Designing a minibinder for an R3H domain-containing protein

The target is an R3H domain-containing protein from Acidobacteriota.

Target sequence: MRKASLSLDQVPEAVGRWCSHLGLQVTTATVPSGDEELFPNRIVIDGPDAHWLAANKGMALDALQFLVHEAQGEREEHRQAYLDVQSFRLFRMKEIVAMAQFAAEKARSLGSYTFASLSPRERRWVHLVLAREPGFTTESEGTGTFKALKVSRV

Starting binder sequence: LSFSWLLDQEYDDPAALFQAASVAVGLADLARRKISDDGDDDDDDDDDEELIEEIRELLEGLLEIMDEKKDEVDDDEEYETKKEEAESALEKL

This is the structural model for those sequences.
């Protein structure tokens, strides 16, 4: 109706309310990732029950992430907040950055490098890291959510 | 408040419907694990039952929407996979 989207500053409270509805005792806070291009507006969920969100490879955290973005609106520019628990997304981001730097080295020396299977978020992170310097292209290969990503020297 | 607003969405793109189904499966997994860990706390049992029923209704509603839109889905394998995941989550509740 009139309240069509969740603003960025309302996200921590909204996430906390959803967690409380799920029976989870948690706190929420904005804690910057250190790389706002890759991981903007990082919202950390903490507290005695936060570990439940990390269970089963973060299945419930991913569900909450989707709910936040749907509540923020239909379009990409409205989807500005990203959730984290136990820093596992932050650590994964750092791994992907290191892997992208390795792929760049291999593409420079061998012409290309291919990641076998990356999520859409991981593919975007690789693309953004490589775009920080000229001379590379990236291309997703395959179908479905998890796709190969080929990094090529131009 | 509640997750029932996912049932009010227009799912013109099957990908959005499949994502909503995956969300419901994830919420079901969390609820099942959390309630199993709480054990013998009698005061929480009514709240747990209300949460489970809310998630059950969400899964059932999304499965109905998926059935209604079956002919609009091009990827039969993805449809059947998501349907099986939602049905399995519902059965485990």
């Amino acid at each position: 109706m009139r309240k069509a989207s969740l603003s960025l500053d309302q996200v921590p409270e909204a996430v906390g309310r959803w967690c409380s509805h799920l029976g989870l005792q948690v706190t929420t806070a904005t804690v910057p990732s250190g790389d706002e291009e890759l991981f903007p507006n990082r919202i950390v969920i903490d507290g005695p029950d936060a570990h439940w969100l990390a269970a089963n490879k973060g299945m419930a955290l991913d569900a909450l992430q989707f709910l936040v973005h749907e509540a923020q609106g239909e379009r990409e520019e409205h989807r500005q907040a990203y959730l984290d628990v136990q820093s596992f997304r932050l650590f994964r981001m750092k791994e992907i950055v290191a892997m992208a730097q390795f792929a760049a080295e291999k593409a420079r020396s061998l012409g290309s490098y291919t990641f076998a299977s990356l999520s859409p978020r991981e593919r975007r992170w690789v693309h953004l890291v490589l775009a920080r310097e000229p001379g590379f292209t990236t291309e997703s290969e395959g179908t479905g959510t998890f796709k190969a990503l080929k990094v090529s020297r131009v | 408040l509640s997750f029932s607003w996912l049932l009010d969405q227009e799912y013109d793109d099957p990908a959005a419907l499949f994502q909503a189904a995956s969300v419901a499966v994830g919420l079901a997994d969390l609820a099942r694990r959390k309630i199993s860990d709480d054990g013998d706390d009698d005061d929480d049992d009514d709240d747990d039952e209300e949460l489970i029923e809310e998630i059950r209704e969400l899964l059932e509603g999304l499965l109905e929407i998926m059935d209604e839109k079956k002919d609009e889905v091009d990827d039969d394998e993805e449809y059947e996979t998501k349907k099986e995941e939602a049905e399995s989550a519902l059965e485990k509740l």

All structures and binding outcomes here are computational predictions, and none has been measured.

Round 1. What happens when the starting binder receives p.Lys34Arg in its second helix?

Result: Predicted affinity rises sharply, and this variant becomes the template. Lys34 hydrogen-bonds to the backbone of target Gly23 and touches Gly23, Leu24 and Trp52. Arg34 bonds to the target's Leu22 backbone instead, keeping contact with Gly23 and Trp52, while binder Leu30 trades target Leu22 for Leu53. Arginine's longer reach and flat guanidinium group may better suit a site combining backbone carbonyls with an aromatic ring.

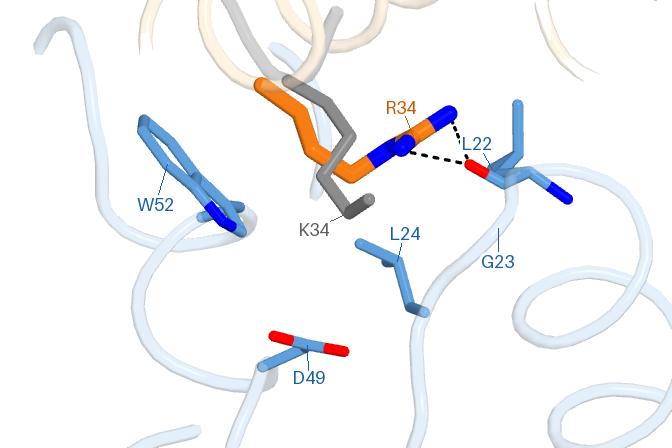
Binder p.Lys34Arg near target Leu22, Gly23, Leu24 and Trp52, with the old side chain gray, the new one orange and target residues blue. Each close-up shows one of several predicted models, with close polar atoms joined by dashes; a bond that most other predictions lack is treated as absent in the text.

Round 2. How does the template respond to p.Arg33Lys together with p.Arg34Gln?

Result: The variant ranks far worse and is set aside. It cannot be placed reliably on the target. In the template, both arginines lie against target Trp52, with Arg33 also reaching Asn56 and Arg34 bonding to the Leu22 backbone. Losing both guanidinium groups plausibly undermines this patch, though either mutation could be responsible.

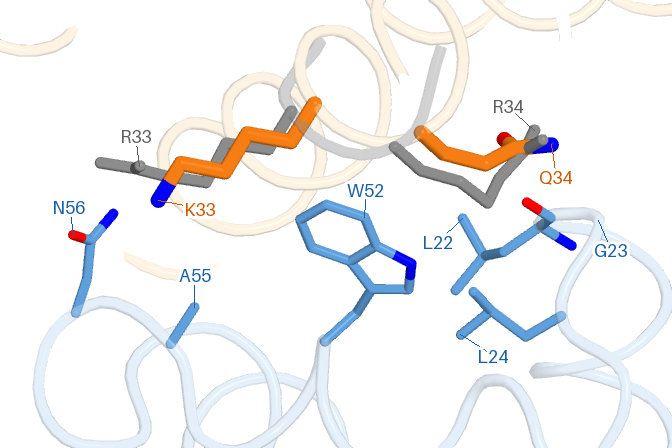
Binder p.Arg33Lys and p.Arg34Gln near target Leu22, Gly23, Trp52 and Asn56.

Round 3. What follows from p.Leu1Gln at the binder's N-terminus and p.Ala31Val in its second helix?

Result: The pair ranks better, and both mutations enter the template. Leu1 rests against target Arg17 and His21, whereas Gln1 only grazes those residues and Trp18. Ala31 has no consistent partner, and Val31 just brushes target Leu22. Such faint contacts do not explain the gain, and neither mutation can be credited individually.

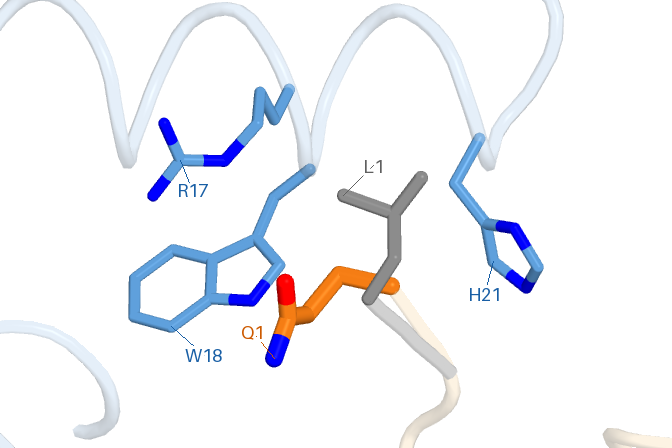
Binder p.Leu1Gln beside target Arg17, Trp18 and His21.

Round 4. What is the effect of p.Val23Ala, also in the second helix?

Result: It outperforms the template in silico and is carried forward. Val23 contacts target Ala63, Phe66 and Leu67; Ala23 keeps Ala63 and Phe66. Meanwhile, binder Ala20 meets target Phe66, and binder Asp29 gains a hydrogen bond to target Asn56. Alanine is smaller and favors helices more than valine does, so it may let the two helical surfaces settle together.

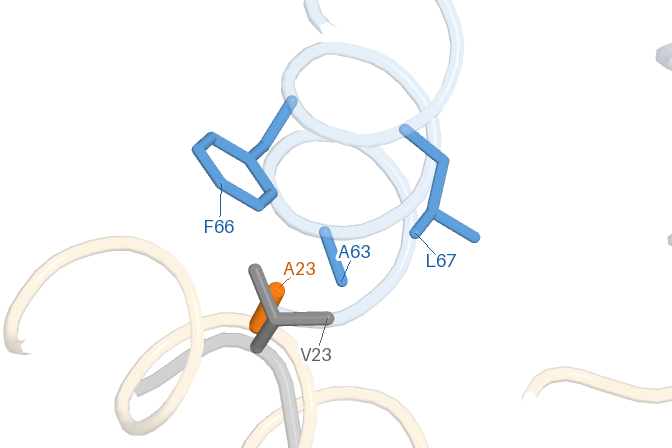
Binder p.Val23Ala facing target Ala63, Phe66 and Leu67.

Round 5. How do p.Ala23Ile and p.Gly26Leu, a helical turn apart, fare together?

Result: The variant ranks far lower, with no trustworthy bound arrangement, and is dropped. The template's Ala23 sits against target Ala63 and Phe66, while its Gly26 skims target Met59, Ala60 and Ala63. Added bulk probably crowds this close approach. That fits the preference for alanine over valine at position 23, although the two mutations' effects cannot be separated.

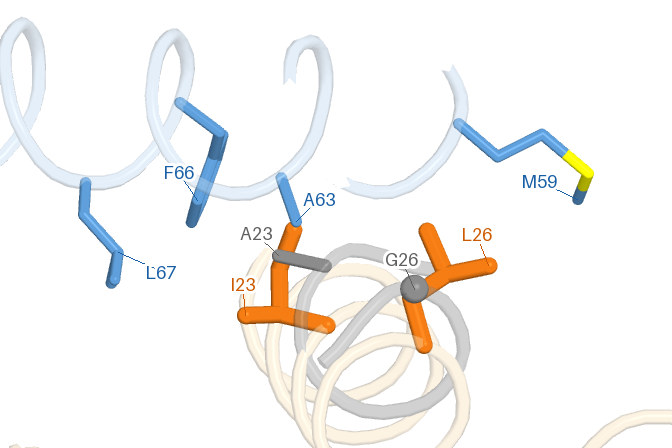
Binder p.Ala23Ile and p.Gly26Leu opposite target Met59, Ala63, Phe66 and Leu67.

Round 6. What comes of combining p.Gln9Leu, in a binder loop, with p.Gln19Ala in the second helix?

Result: The ranking is about the same, so the template stays. Gln9 touches target Arg2, while Leu9 lies against target Glu70 instead. Ala19 retains the contact Gln19 makes with target Phe66. Neither glutamine appears essential, unless the two changes offset each other.

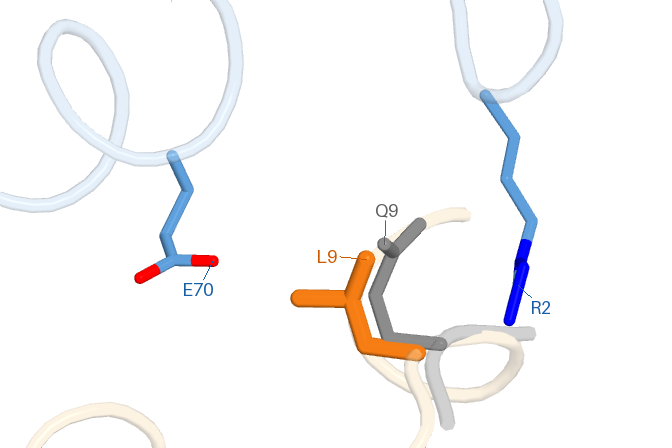
Binder p.Gln9Leu with target Arg2 and Glu70.

Round 7. Where does the design rank with p.Leu30Phe in the second helix and p.Glu54Ser in the third?

Result: It ranks far worse, and neither mutation is kept. Leu30 nestles among target Leu24, Trp52, Leu53 and Ala60. Phe30 exchanges Leu53 for Leu22, and binder Arg33 comes away from target Trp52. Ser54 loses both the hydrogen bond and the packing that Glu54 has with target His21. The rigid ring may fit the pocket awkwardly, and serine seems too short to reach the histidine; either could contribute.

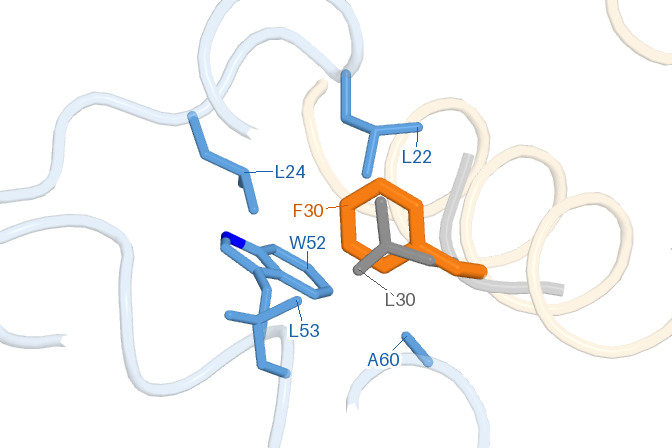
Binder p.Leu30Phe among target Leu22, Leu24, Trp52, Leu53 and Ala60.

Round 8. What does p.Asp29Ser do in the second helix?

Result: Predicted affinity is essentially unchanged, and the template keeps Asp29. The aspartate hydrogen-bonds to target Asn56 and leans on Met59, whereas serine makes only glancing contact with them. Binder Arg33 also leaves target Asn56. These interactions seem to add little, suggesting that the new hydrogen bond is not the main source of the gain in round 4.

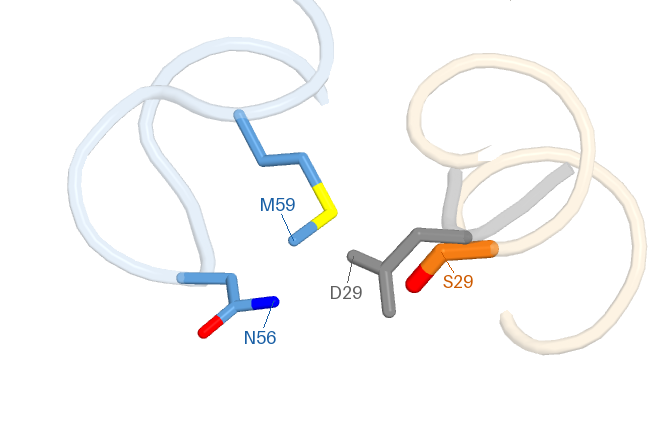
Binder p.Asp29Ser near target Asn56 and Met59.

Round 9. What if p.Phe3Met, in the first helix, accompanies p.Leu30Phe?

Result: This combination underperforms in silico and is not adopted. Phe3 spans target Trp18, His21, Leu22 and Leu67, but Met3 reaches only Leu67. A flexible chain may cover this largely hydrophobic patch less well than a broad ring. Phe30 again swaps target Leu53 for Leu22. Both variants containing Phe30 rank lower, which casts suspicion on it, but it is never tested alone.

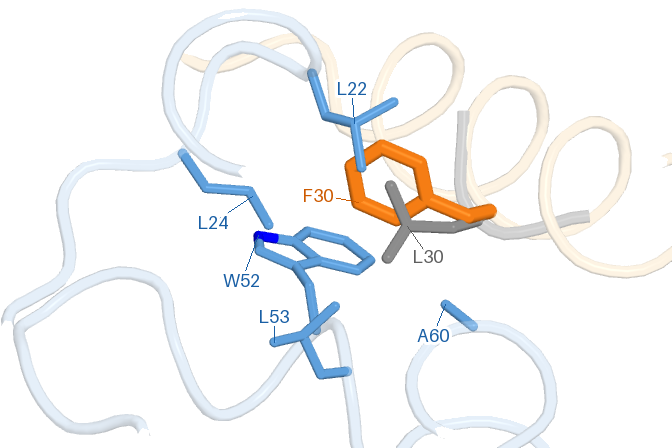
Binder p.Leu30Phe with target Leu22, Leu24, Trp52, Leu53 and Ala60.

Round 10. How does the template take p.Leu30Asp with p.Glu54Asp?

Result: Predicted affinity falls steeply, and the template is retained. Of Leu30's target partners, Asp30 holds only Ala60. Binder Arg33 loses target Trp52, and binder Arg34 gives up target Gly23 while gaining Leu24. Asp54 still hydrogen-bonds to target His21, though it lacks Glu54's packing. The likelier culprit is Asp30, which puts a short, charged group in a hydrophobic pocket, but a cost from Asp54 cannot be excluded.

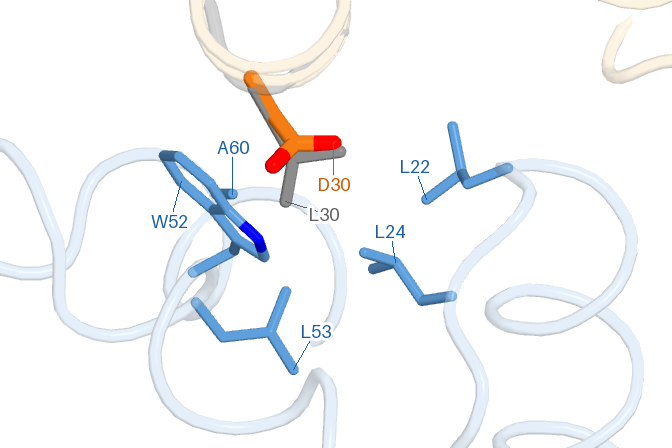
Binder p.Leu30Asp beside target Leu22, Leu24, Trp52, Leu53 and Ala60.

Round 11. What is predicted for p.Leu27Lys, midway along the second helix?

Result: This mutation is expected to hurt greatly and is discarded. Leu27 fits against target Leu22 and Ala63, while the lysine variant yields no dependable model of the complex. Burying a charge among these nonpolar side chains, away from water, is probably too costly. As the only mutation here, it marks position 27 as highly sensitive.

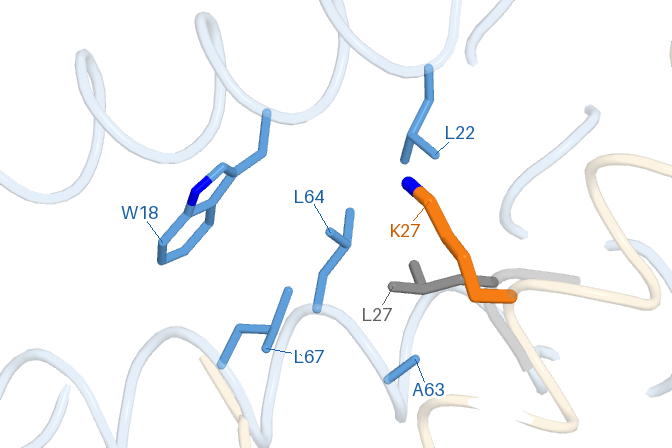
Binder p.Leu27Lys, overlaid on the template's pose, with target Trp18, Leu22, Ala63, Leu64 and Leu67.

Round 12. How does p.Gln1Glu at the N-terminus compare with the template?

Result: The two rank about level, and Gln1 remains. Glutamine lightly touches target Arg17, Trp18 and His21, while glutamate forms a salt bridge with Arg17. At a chain end, which is likely mobile and surrounded by water, a charge pair may barely repay the cost of forming it.

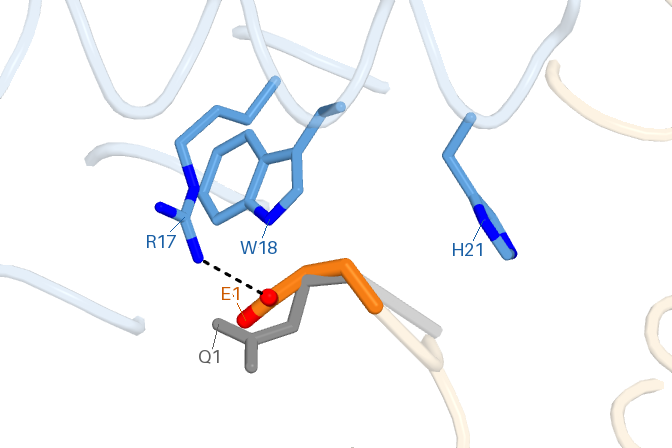
Binder p.Gln1Glu near target Arg17, Trp18 and His21.

Round 13. What happens with p.Leu30Val on its own?

Result: There is no appreciable change in rank, and Leu30 stays. Val30 keeps target Trp52 and Ala60 but no longer reaches Leu24 or Leu53. Binder Leu27 picks up target Leu67, while binder Asp29 and Arg33 lose their respective hydrogen bond and contact with target Asn56. The pocket apparently accepts a smaller aliphatic side chain, perhaps helped by the extra packing nearby.

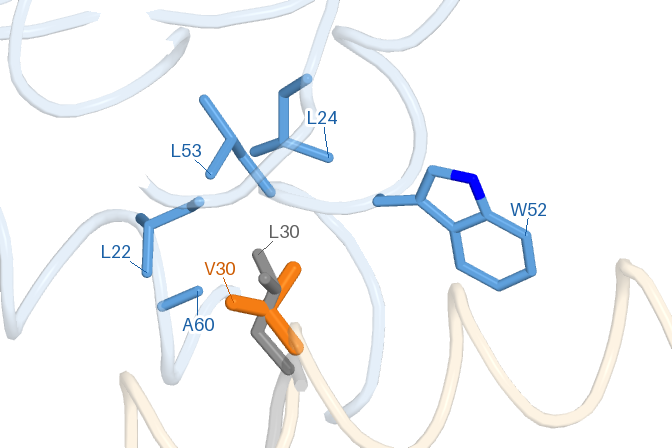
Binder p.Leu30Val facing target Leu22, Leu24, Trp52, Leu53 and Ala60.

Round 14. And what about p.Leu30Ile?

Result: It performs much like the template in silico and does not replace it. Ile30 preserves leucine's contacts with target Leu24, Trp52, Leu53 and Ala60, as suits an equally sized hydrophobic residue. Binder Asp29 and Arg33 again let go of target Asn56 without an evident penalty, further suggesting that those links are optional.

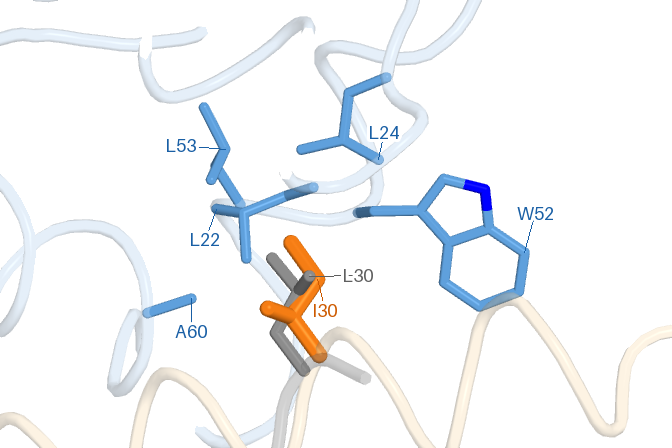
Binder p.Leu30Ile amid target Leu22, Leu24, Trp52, Leu53 and Ala60.

Round 15. How does p.Gly26Ser in the second helix affect the design?

Result: Predicted affinity holds about steady, and Gly26 is retained. Where glycine only skims target Met59, Ala60 and Ala63, serine makes firmer contact with Met59. In exchange, binder Leu30 loses target Leu53 and binder Arg33 loses target Asn56. There seems to be room for a small side chain, but no net benefit from this one.

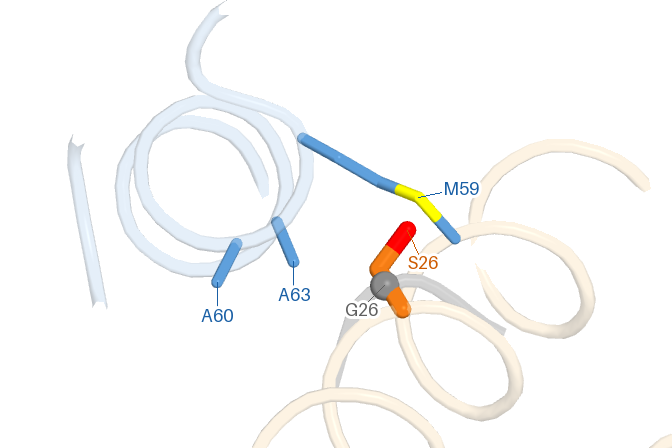
Binder p.Gly26Ser opposite target Met59, Ala60 and Ala63.

Round 16. What is the outcome of pairing p.Glu10Asp, in a binder loop, with p.Gln19Ala?

Result: The pair is expected to make little difference and is not carried forward. Glu10 has no stable target partner, and Asp10 merely brushes target Met1. Ala19 again preserves glutamine's contact with target Phe66, suggesting that this contact needs only the part of the residue nearest the backbone.

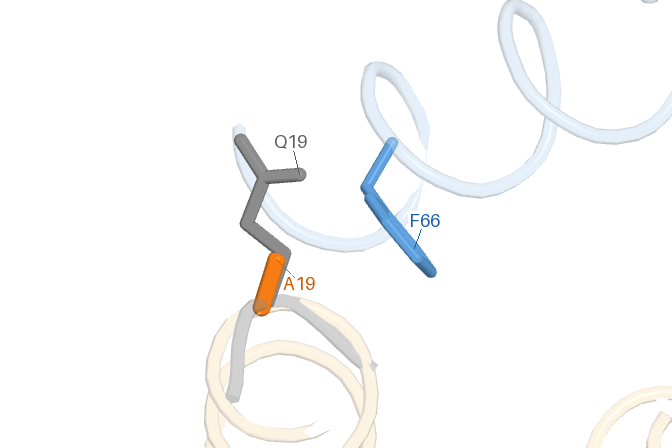
Binder p.Gln19Ala against target Phe66.

Round 17. What does p.Gln19Ser do by itself?

Result: It ranks about the same, leaving the template unchanged. Ser19, like Gln19, lies against target Phe66. Together with the alanine variants, this suggests that neither glutamine's length nor its amide matters much here.

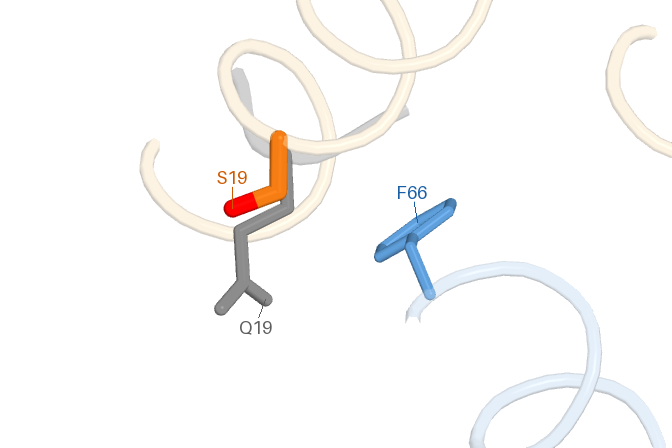
Binder p.Gln19Ser beside target Phe66.

The best design overall is the template from round 4, carrying p.Leu1Gln, p.Val23Ala, p.Ala31Val and p.Lys34Arg. It ranks far better than the starting binder, and its interface is predicted with confidence.

Final binder sequence: QSFSWLLDQEYDDPAALFQAASAAVGLADLVRRRISDDGDDDDDDDDDEELIEEIRELLEGLLEIMDEKKDEVDDDEEYETKKEEAESALEKL

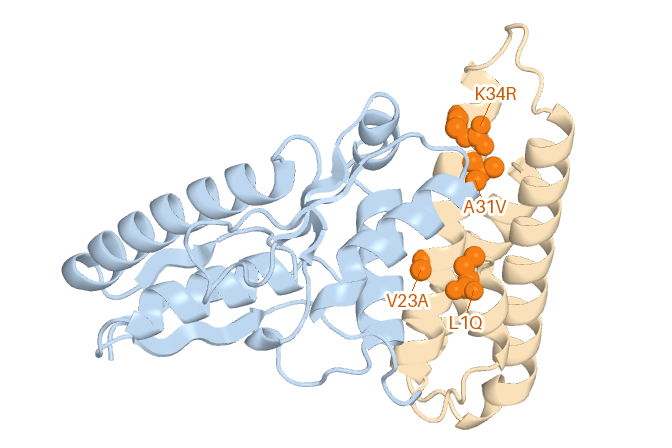
The whole final complex, with the target pale blue, the binder pale orange and side chains that differ from the start shown as orange spheres.

The predictions favor a binder whose second helix lays aliphatic side chains along the target's hydrophobic surface. Binder position 27 suits leucine against target Leu22 and Ala63, and position 30 accepts leucine, isoleucine or valine beside target Trp52 and Ala60. Facing target Ala63, small residues are preferred: alanine at binder position 23, and glycine or serine at 26. Arginine is strongly favored over lysine at binder position 34, where it meets the target's Leu22 backbone and Trp52.

On less direct evidence from paired mutations, the predictions also support keeping binder Phe3 over the target's Trp18 patch, binder Arg33 on target Trp52, binder Glu54 at target His21, and the combination of binder Gln1 and Val31. Binder positions 19 and 29 appear tolerant, and a salt bridge from position 1 brings no computed advantage. The clearest thing to avoid is lysine at binder position 27. Aspartate or phenylalanine at 30, added bulk at both 23 and 26, and replacing both arginines at 33 and 34 also accompany lower predicted affinity.